The target is a NOL1/NOP2/sun family protein from Eubacteriales, possibly just one domain of it: MALKKEEYPAVIDFQPEDERAVRYLKGETIAVSSEEEASLDSRFSWILVCTGGFPLGWAKRLKGSLKNKYYPGWRWQ

The starting binder is an antibody Fv, numbered sequentially along each chain: VH: EVQLVESGGGLVQPGGSLRLSCAASGFTFSSYFMSWVRQAPGKGLEWVSLINKDGSNTYYADSVKGRFTISRDNSKNTLYLQMNSLRAEDTAVYYCARAQERHLMLYIDVWGQGTLVTVSS VL: DIQMTQSPSSLSASVGDRVTITCQASQDIPETVNWYQQKPGKAPKLLIYDVSKLHTGVPSRFSGSGSGTDFTFTISSLQPEDIATYYCQQSFGNTITFGQGTKVEIK

Predicted structure:
């Protein structure tokens, strides 16, 4: 997906087959690896959760996990 | 140049109905989310409704749910607001608004001049 | 609903003054707060989106900052044409919410 505007700095983008995307949409808090956590811009506590480049929703950064802040009513299609 | 021109405002009694229209020009209308925002006399801005690009999803403030219906006709570059069961507190200038979506969040980058709706006995 | 509380509700300042308006969200929200200017008798217009990004054509004397619940809008040197009411806005949580507005006047 080519974006015409500035991307949000702190994004986690799940591979399409990653089961965490479905679990996120079900409202679960998601575990992240040390590598994934280190790759997130440490200045940001709000993380945009994506799958295959498509935004799913928001999460709050915790140690080793992302607290689910999914709001399905804003799923823009 | 980008323009949004509202019409259809006027005086209506409580319990009545009114349909607002917004004519869009100068941009690809079907590529944008559209919104209605209202402003009661002497008061601040209040979001009313939002519609996605193809009209398949609509969203409403709680104060208007069940009474107002947003719609669009992309072949005519026109946004609509059907207002039913009008109340005195619906009295406001109604603005047509073009919305941009970024990061699942919205901002309004173009506003119309507004059309006045007065609900009074 | 997420409420946005602006302060002050009005202010009066001299040309050249630095003006600061704050907006407080009732809960922590992503850094996607926007700011609008509405001159008397006119429609609003966008000044700043995503906290700090200037909309096209907006003078550089306007700026924004903030995170969490606290967001700030600044006019670095007030000009006569800046007489207006200013509104913050957020869209997290299935609603679009505006602050109640801050009326800025020249004394």
């Amino acid at each position: 997906m080519a974006l015409k505007k500035e991307e949000y700095p702190a994004v986690i983008d799940f591979q399409p087959e990653d089961e965490r995307a479905v679990r996120y949409l079900k409202g679960e808090t998601i575990a992240v690896s040390s590598e994934e956590e280190a790759s997130l811009d440490s200045r940001f506590s709000w993380i945009l959760v994506c799958t295959g480049g498509f935004p799913l929703g928001w999460a709050k950064r915790l140690k080793g996990s992302l607290k689910n802040k999914y709001y399905p009513g804003w799923r823009w299609q | 140049e980008v323009q949004l021109v509202e019409s259809g405002g006027g005086l209506v009694q409580p319990g009545g109905s009114l349909r607002l229209s917004c004519a869009a020009s100068g941009f690809t209308f079907s590529s944008y989310f559209m919104s209605w925002v209202r402003q009661a006399p002497g008061k601040g801005l209040e979001w009313v409704s939002l519609i996605n690009k193809d009209g398949s999803n609509t969203y409403y403030a709680d104060s208007v749910k069940g009474r107002f219906t947003i719609s669009r006709d992309n072949s005519k570059n026109t946004l609509y607001l059907q207002m039913n069961s009008l109340r005195a507190e619906d009295t406001a200038v109604y603005y047509c608004a073009r919305a941009q979506e970024r990061h699942l969040m919205l901002y309004i980058d173009v506003w119309g001049q507004g059309t006045l709706v007065t609900v009074s006995s | 609903d997420i409420q946005m509380t602006q302060s002050p509700s009005s202010l009066s300042a001299s040309v050249g003054d630095r003006v600061t308006i704050t907006c407080q969200a009732s809960q922590d929200i992503p850094e996607t707060v926007n700011w609008y200017q509405q001159k008397p008798g006119k429609a609003p217009k966008l000044l700043i989106y995503d906290v700090s990004k200037l909309h096209t054509g907006v003078p550089s004397r306007f700026s924004g900052s903030g995170s969490g619940t606290d967001f700030t809008f600044t006019i670095s040197s007030l000009q006569p044409e800046d007489i207006a009411t200013y509104y913050c806005q957020q869209s997290f949580g299935n609603t679009i919410t505006f602050g109640q507005g801050t009326k800025v006047e020249i004394k």

The site is rich in aromatic rings. The antibody's light chain meets target Trp46, Trp58 and Tyr71, while its heavy-chain CDR-H3 loop lies across target Pro55 through Trp58. Both chains reach target Trp74. Every structure and binding effect here is inferred by computation, not observed.

## Design 1: CDR-L1

Replacing light-chain Ile29 with Asn is predicted to be deleterious. The backbone hydrogen bond to target Trp46 survives, though heavy-chain Leu104 loses touch with target Leu56. The contacts offer little explanation; perhaps isoleucine supports the loop's shape.

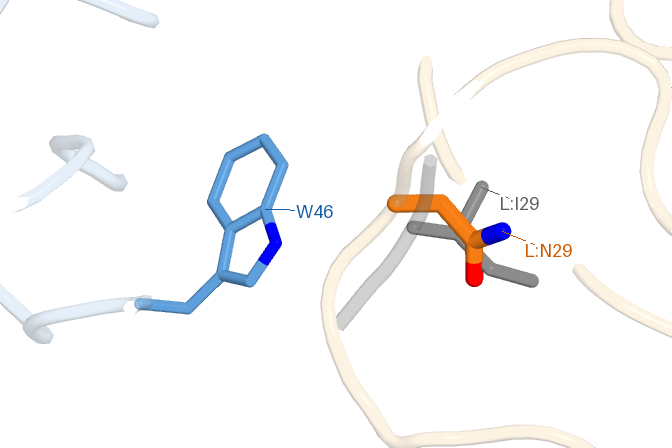
Light-chain Ile29 to Asn beside target Trp46, with the old side chain gray, the new one orange and target residues blue. The close-ups each come from a single predicted structure, whose polar contacts are dashed; the text counts only contacts that most of the models share.

## Design 2: CDR-L1 and CDR-L3

With light-chain Asp28 to Met and Thr95 to Tyr, the antibody is far less likely to bind, by the model. No reliable pose emerges. Thr95 only grazed target Trp74, but Asp28 hydrogen-bonded to target Trp46 and formed a salt bridge with target Lys60. Uncharged methionine cannot make that bridge, a plausible part of the cost.

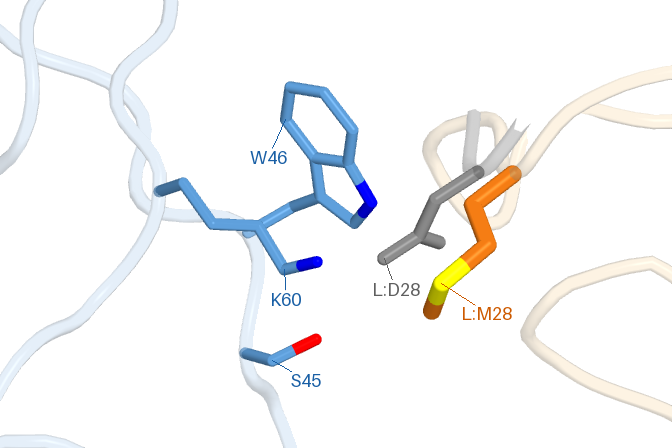
Light-chain Asp28 to Met near target Ser45, Trp46 and Lys60.

## Design 3: CDR-H3 and CDR-L3

Heavy-chain Leu104 to Phe with light-chain Ile96 to Gln weakens the modelled interaction. The larger ring gains target Leu48, Trp58 and Trp74 while leaving Trp76. Meanwhile, polar glutamine gives up isoleucine's packing on target Trp74, as does heavy-chain Leu50. Either replacement could be responsible.

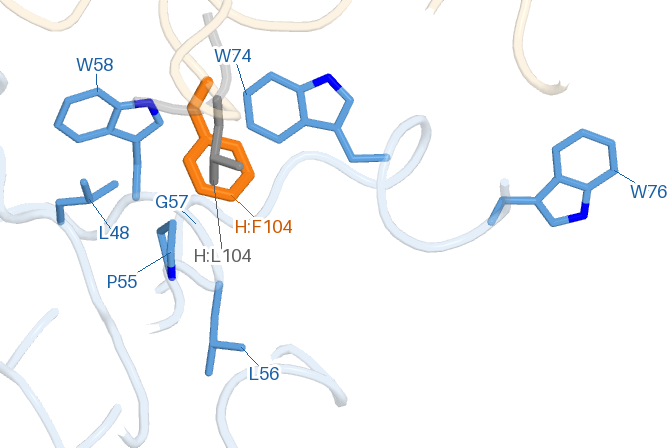
Heavy-chain Leu104 to Phe among target Leu48, Pro55, Trp58, Trp74 and Trp76.

## Design 4: CDR-H3 and CDR-L3

Pairing heavy-chain Leu106 to Ile with light-chain Gly93 to Phe is predicted to be neutral. Isoleucine packs on target Trp74 as leucine did, and phenylalanine rests against target Tyr71, which glycine hardly reached. The extra contact brings no net gain, so the starting antibody remains the best design so far.

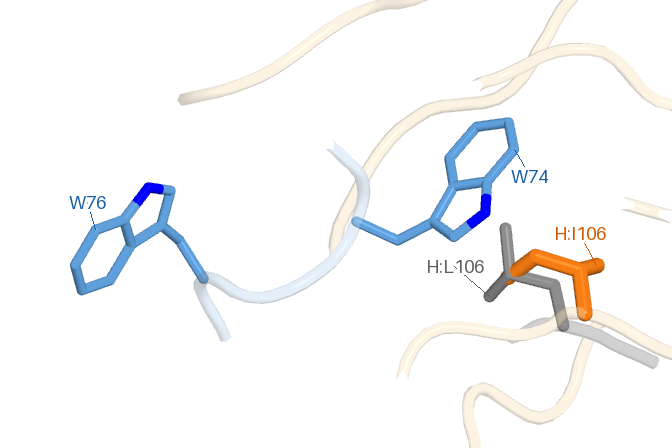
Heavy-chain Leu106 to Ile near target Trp74 and Trp76.

## Design 5: CDR-H2 and CDR-L1

Heavy-chain Tyr59 to Ser and light-chain Asp28 to Tyr are together predicted to be harmful. The model cannot place this antibody with confidence. It lacks both the ring that lay on target Gly73 and the charge that paired with target Lys60, and either loss may matter.

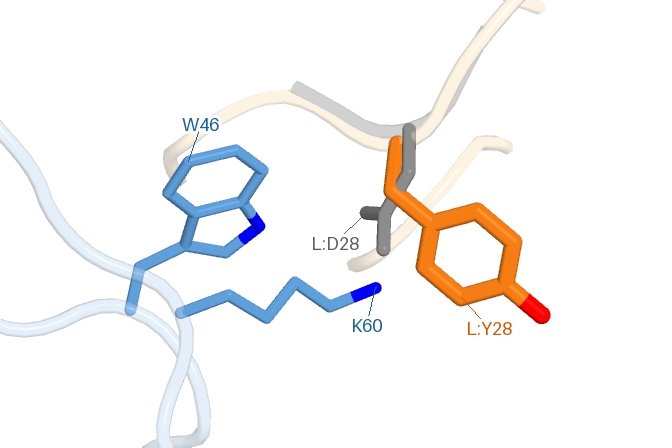
Light-chain Asp28 to Tyr near target Trp46 and Lys60.

## Design 6: CDR-L3

Light-chain Ser91 to Asp with Gly93 to Leu is predicted to be beneficial. Leu93 packs on target Tyr71 and adds a backbone hydrogen bond to it, while position 91 loses its backbone bond to target Trp74. The pose shifts, and heavy-chain His103 trades a hydrogen bond with target Trp58 for one with Arg75. The gain may reflect this wider resettling, and both replacements are carried forward.

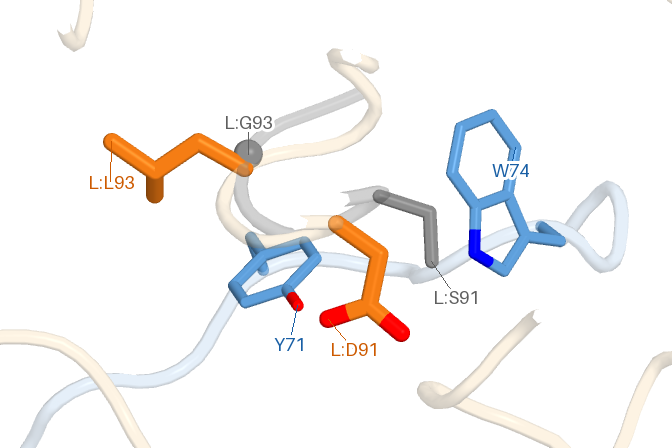
Light-chain Gly93 to Leu and Ser91 to Asp beside target Tyr71 and Trp74.

## Design 7: CDR-L1

When light-chain Asp28 and Pro30 both become Met, the modelled interaction gets much weaker than in design 6. There is no dependable pose. The pair removes the charge facing target Lys60 and the rigid ring packed against target Trp46 and Trp58, which flexible methionines may be unable to make up for.

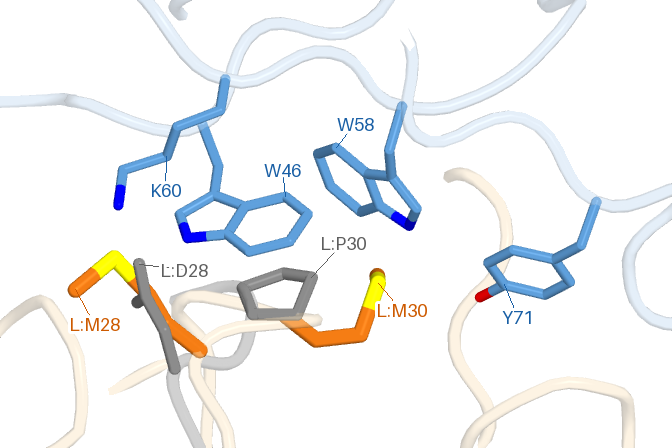
Light-chain Asp28 to Met and Pro30 to Met, overlaid on the earlier pose, with target Trp46, Trp58, Lys60 and Tyr71.

## Design 8: CDR-H3

Heavy-chain Met105 to Trp is predicted to be strongly deleterious. Methionine touched target Tyr8 and Trp58; tryptophan keeps only Trp58. The pose moves, and neighboring heavy-chain residues lose target Pro55, Gly57 and Arg75. The stiff double ring is probably too bulky here.

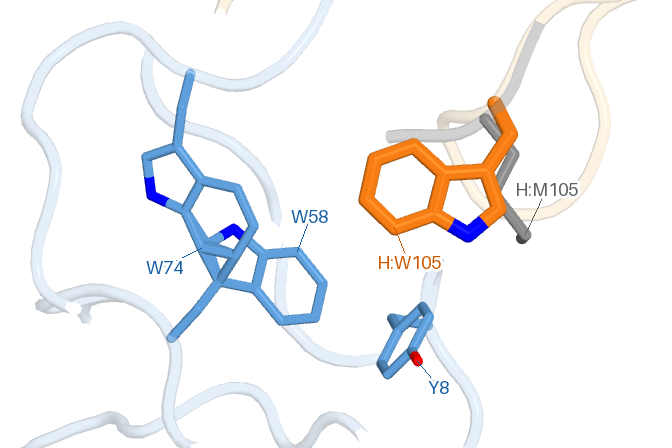
Heavy-chain Met105 to Trp near target Tyr8, Trp58 and Trp74, with the old binder overlaid on the new pose.

## Design 9: CDR-L1 and CDR-L3

Light-chain Pro30 to Ser plus Phe92 to Met makes binding much less likely, by the model. No convincing pose remains. Both original rings packed on target Trp46 and Trp58, with Phe92 also reaching target Tyr71, so the pair probably strips cover from this aromatic patch.

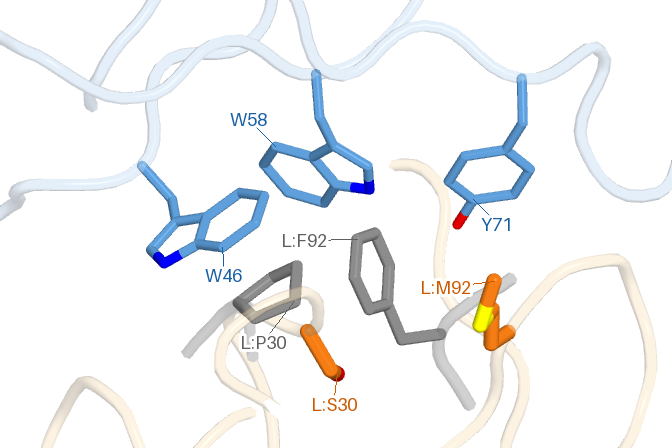
Light-chain Phe92 to Met and Pro30 to Ser, overlaid on the earlier pose, with target Trp46, Trp58 and Tyr71.

## Design 10: CDR-L1

Changing light-chain Glu31 to Gly is predicted to be very harmful. Glutamate hydrogen-bonded to target Tyr8 and Ser45 and packed on target Phe44 and Trp46. With glycine the pose becomes uncertain, perhaps because it leaves that space empty and loosens the loop.

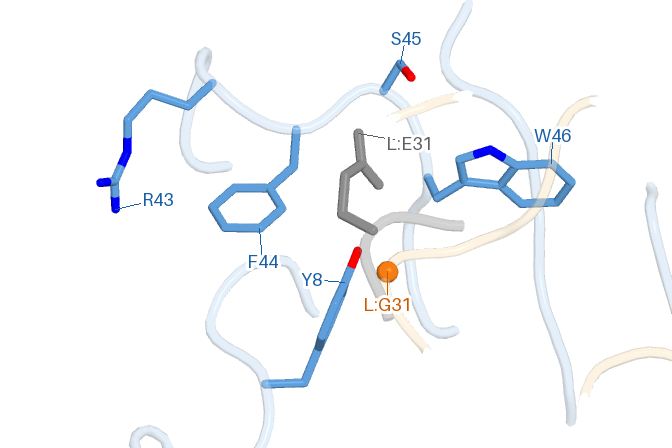
Light-chain Glu31 to Gly near target Tyr8, Phe44, Ser45 and Trp46.

## Design 11: CDR-L1 and CDR-L3

The modelled interaction weakens sharply with light-chain Asp28 to Val and Asn94 to Tyr. Again the antibody cannot be reliably placed. Valine offers target Lys60 no charge, and tyrosine may crowd the spot where asparagine packed on target Tyr71, Gly73 and Trp74 and hydrogen-bonded to Trp74's backbone.

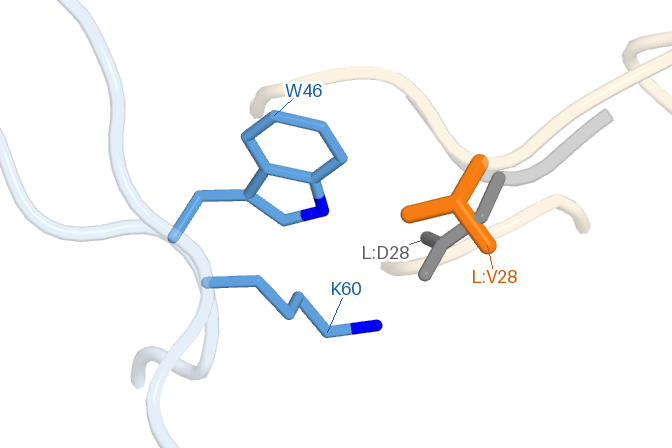
Light-chain Asp28 to Val, overlaid on the earlier pose, with target Trp46 and Lys60.

## Design 12: CDR-H3 and CDR-L1

Heavy-chain Leu106 to Ile with light-chain Pro30 to Met is predicted to be highly deleterious. The model finds no trustworthy pose. Since Ile106 kept its contact with target Trp74 in the neutral design 4, suspicion falls on losing proline's fit against target Trp46 and Trp58.

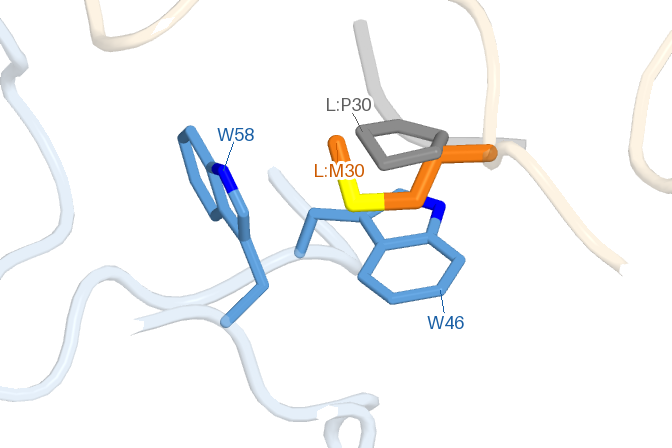
Light-chain Pro30 to Met beside target Trp46 and Trp58.

## Design 13: CDR-L1 and CDR-L3

Light-chain Ile29 to Leu and Leu93 to Phe leave the antibody far less likely to bind, by the model. Both positions keep their contacts, with target Trp46 and Tyr71 respectively. Elsewhere, hydrogen bonds to target Ser45, Trp46 and Arg75 disappear, suggesting that the new shapes disturb their surroundings.

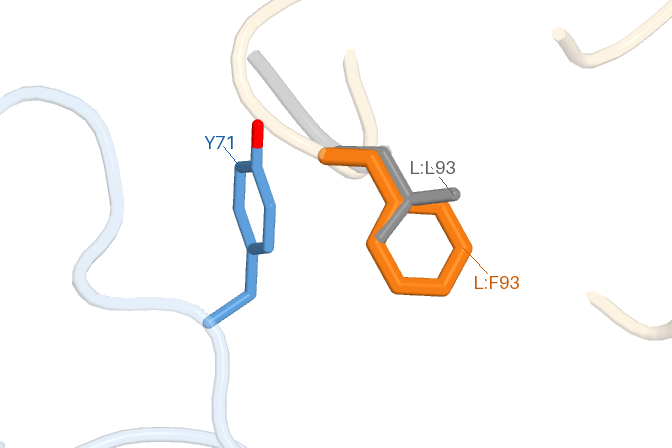
Light-chain Leu93 to Phe against target Tyr71.

## Design 14: CDR-L1

On its own, light-chain Pro30 to Lys makes the modelled interaction much weaker. No credible pose is found. Like methionine and serine, lysine lacks the compact, backbone-locking ring that sat against target Trp46 and Trp58, which may be the common problem.

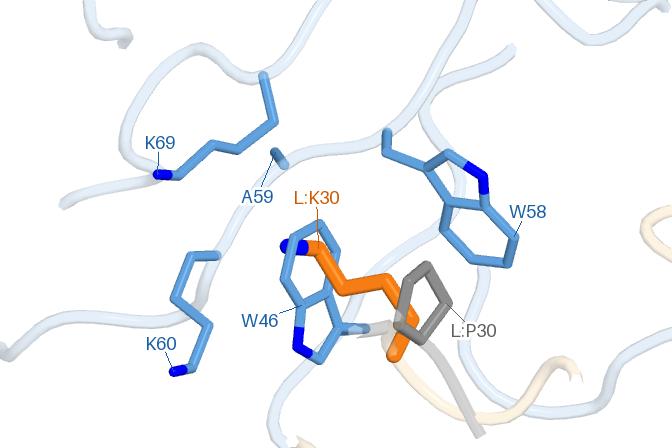
Light-chain Pro30 to Lys, overlaid on the earlier pose, with target Trp46, Trp58 and Lys60.

## Design 15: CDR-H2 and CDR-H3

Heavy-chain Asn52 to Pro with His103 to Phe is predicted to be helpful. Histidine touched target Met1, Leu3 and Pro55 and hydrogen-bonded to target Arg75. Phenylalanine instead lies on target Leu48, Pro55, Leu56 and Gly57, a nonpolar surface that should suit it. Position 52 goes from no stable contact to brushing target Trp74. Their contributions cannot be separated, and both join the best design so far.

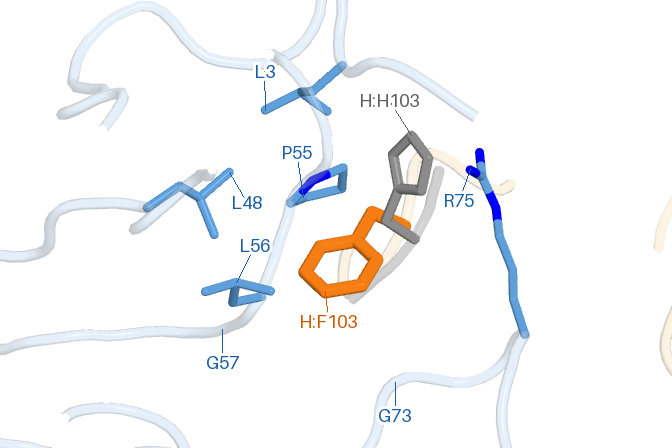
Heavy-chain His103 to Phe among target Leu3, Leu48, Pro55, Leu56, Gly57 and Arg75.

## Design 16: CDR-L1

Light-chain Glu31 to Pro strengthens the modelled interaction relative to design 15. The hydrogen bonds to target Tyr8 and Ser45 go, but proline packs on target Tyr8, Phe44 and Trp46. Set beside the glycine result, this suggests that filling the space and steadying the loop matter more than polar bonds. The replacement is kept.

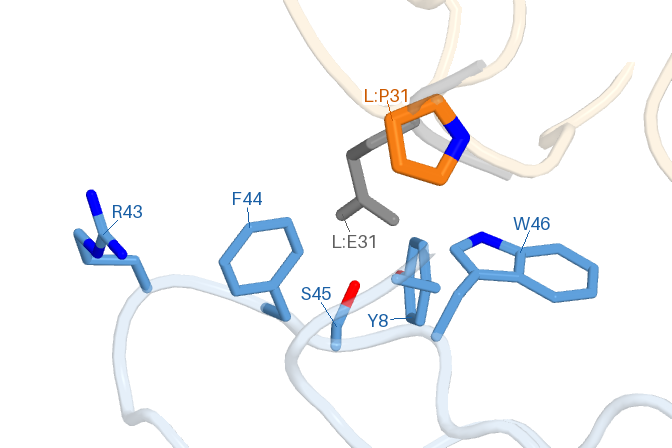
Light-chain Glu31 to Pro near target Tyr8, Phe44, Ser45 and Trp46.

## What this target wants

Design 16 is the best overall, with a confidently modelled interface, and is predicted to be far more likely to bind than the starting antibody: VH: EVQLVESGGGLVQPGGSLRLSCAASGFTFSSYFMSWVRQAPGKGLEWVSLIPKDGSNTYYADSVKGRFTISRDNSKNTLYLQMNSLRAEDTAVYYCARAQERFLMLYIDVWGQGTLVTVSS VL: DIQMTQSPSSLSASVGDRVTITCQASQDIPPTVNWYQQKPGKAPKLLIYDVSKLHTGVPSRFSGSGSGTDFTFTISSLQPEDIATYYCQQDFLNTITFGQGTKVEIK

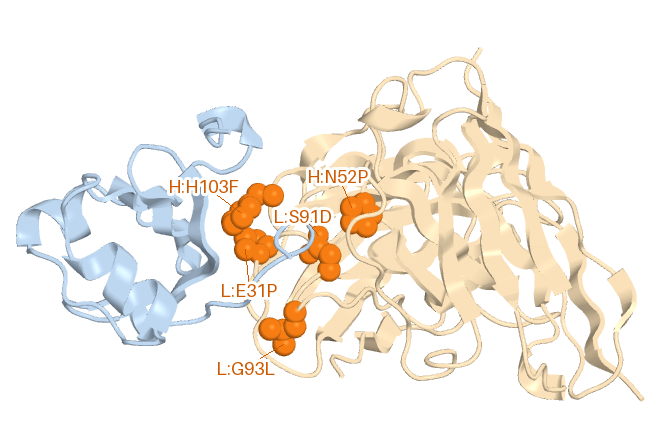
The final complex, with the target pale blue, the binder pale orange and side chains that differ from the start as orange spheres.

On the light chain, the predictions favor compact rings against the target's aromatics: Pro30 and Phe92 on target Trp46 and Trp58, and Pro31 on target Tyr8, Phe44 and Trp46. They also favor keeping Ile29, acidic Asp28 opposite target Lys60, and Leu93, introduced with Asp91, on target Tyr71.

On the heavy chain, they favor nonpolar side chains in CDR-H3: Phe103, introduced with Pro52, on the target's Leu48 and Pro55 patch, Leu104 across target Gly57 and Trp58, and slender Met105 against target Tyr8 and Trp58. Target Trp74 is best left surrounded by heavy-chain Leu50 and Leu106 and light-chain Asn94 and Ile96.

The predictions most clearly disfavor lysine at light-chain 30, glycine at light-chain 31 and tryptophan at heavy-chain 105. Every design lacking light-chain Asp28 also fares worse, though each carries a second replacement. Throughout, a side chain's fit appears to count for more than its size.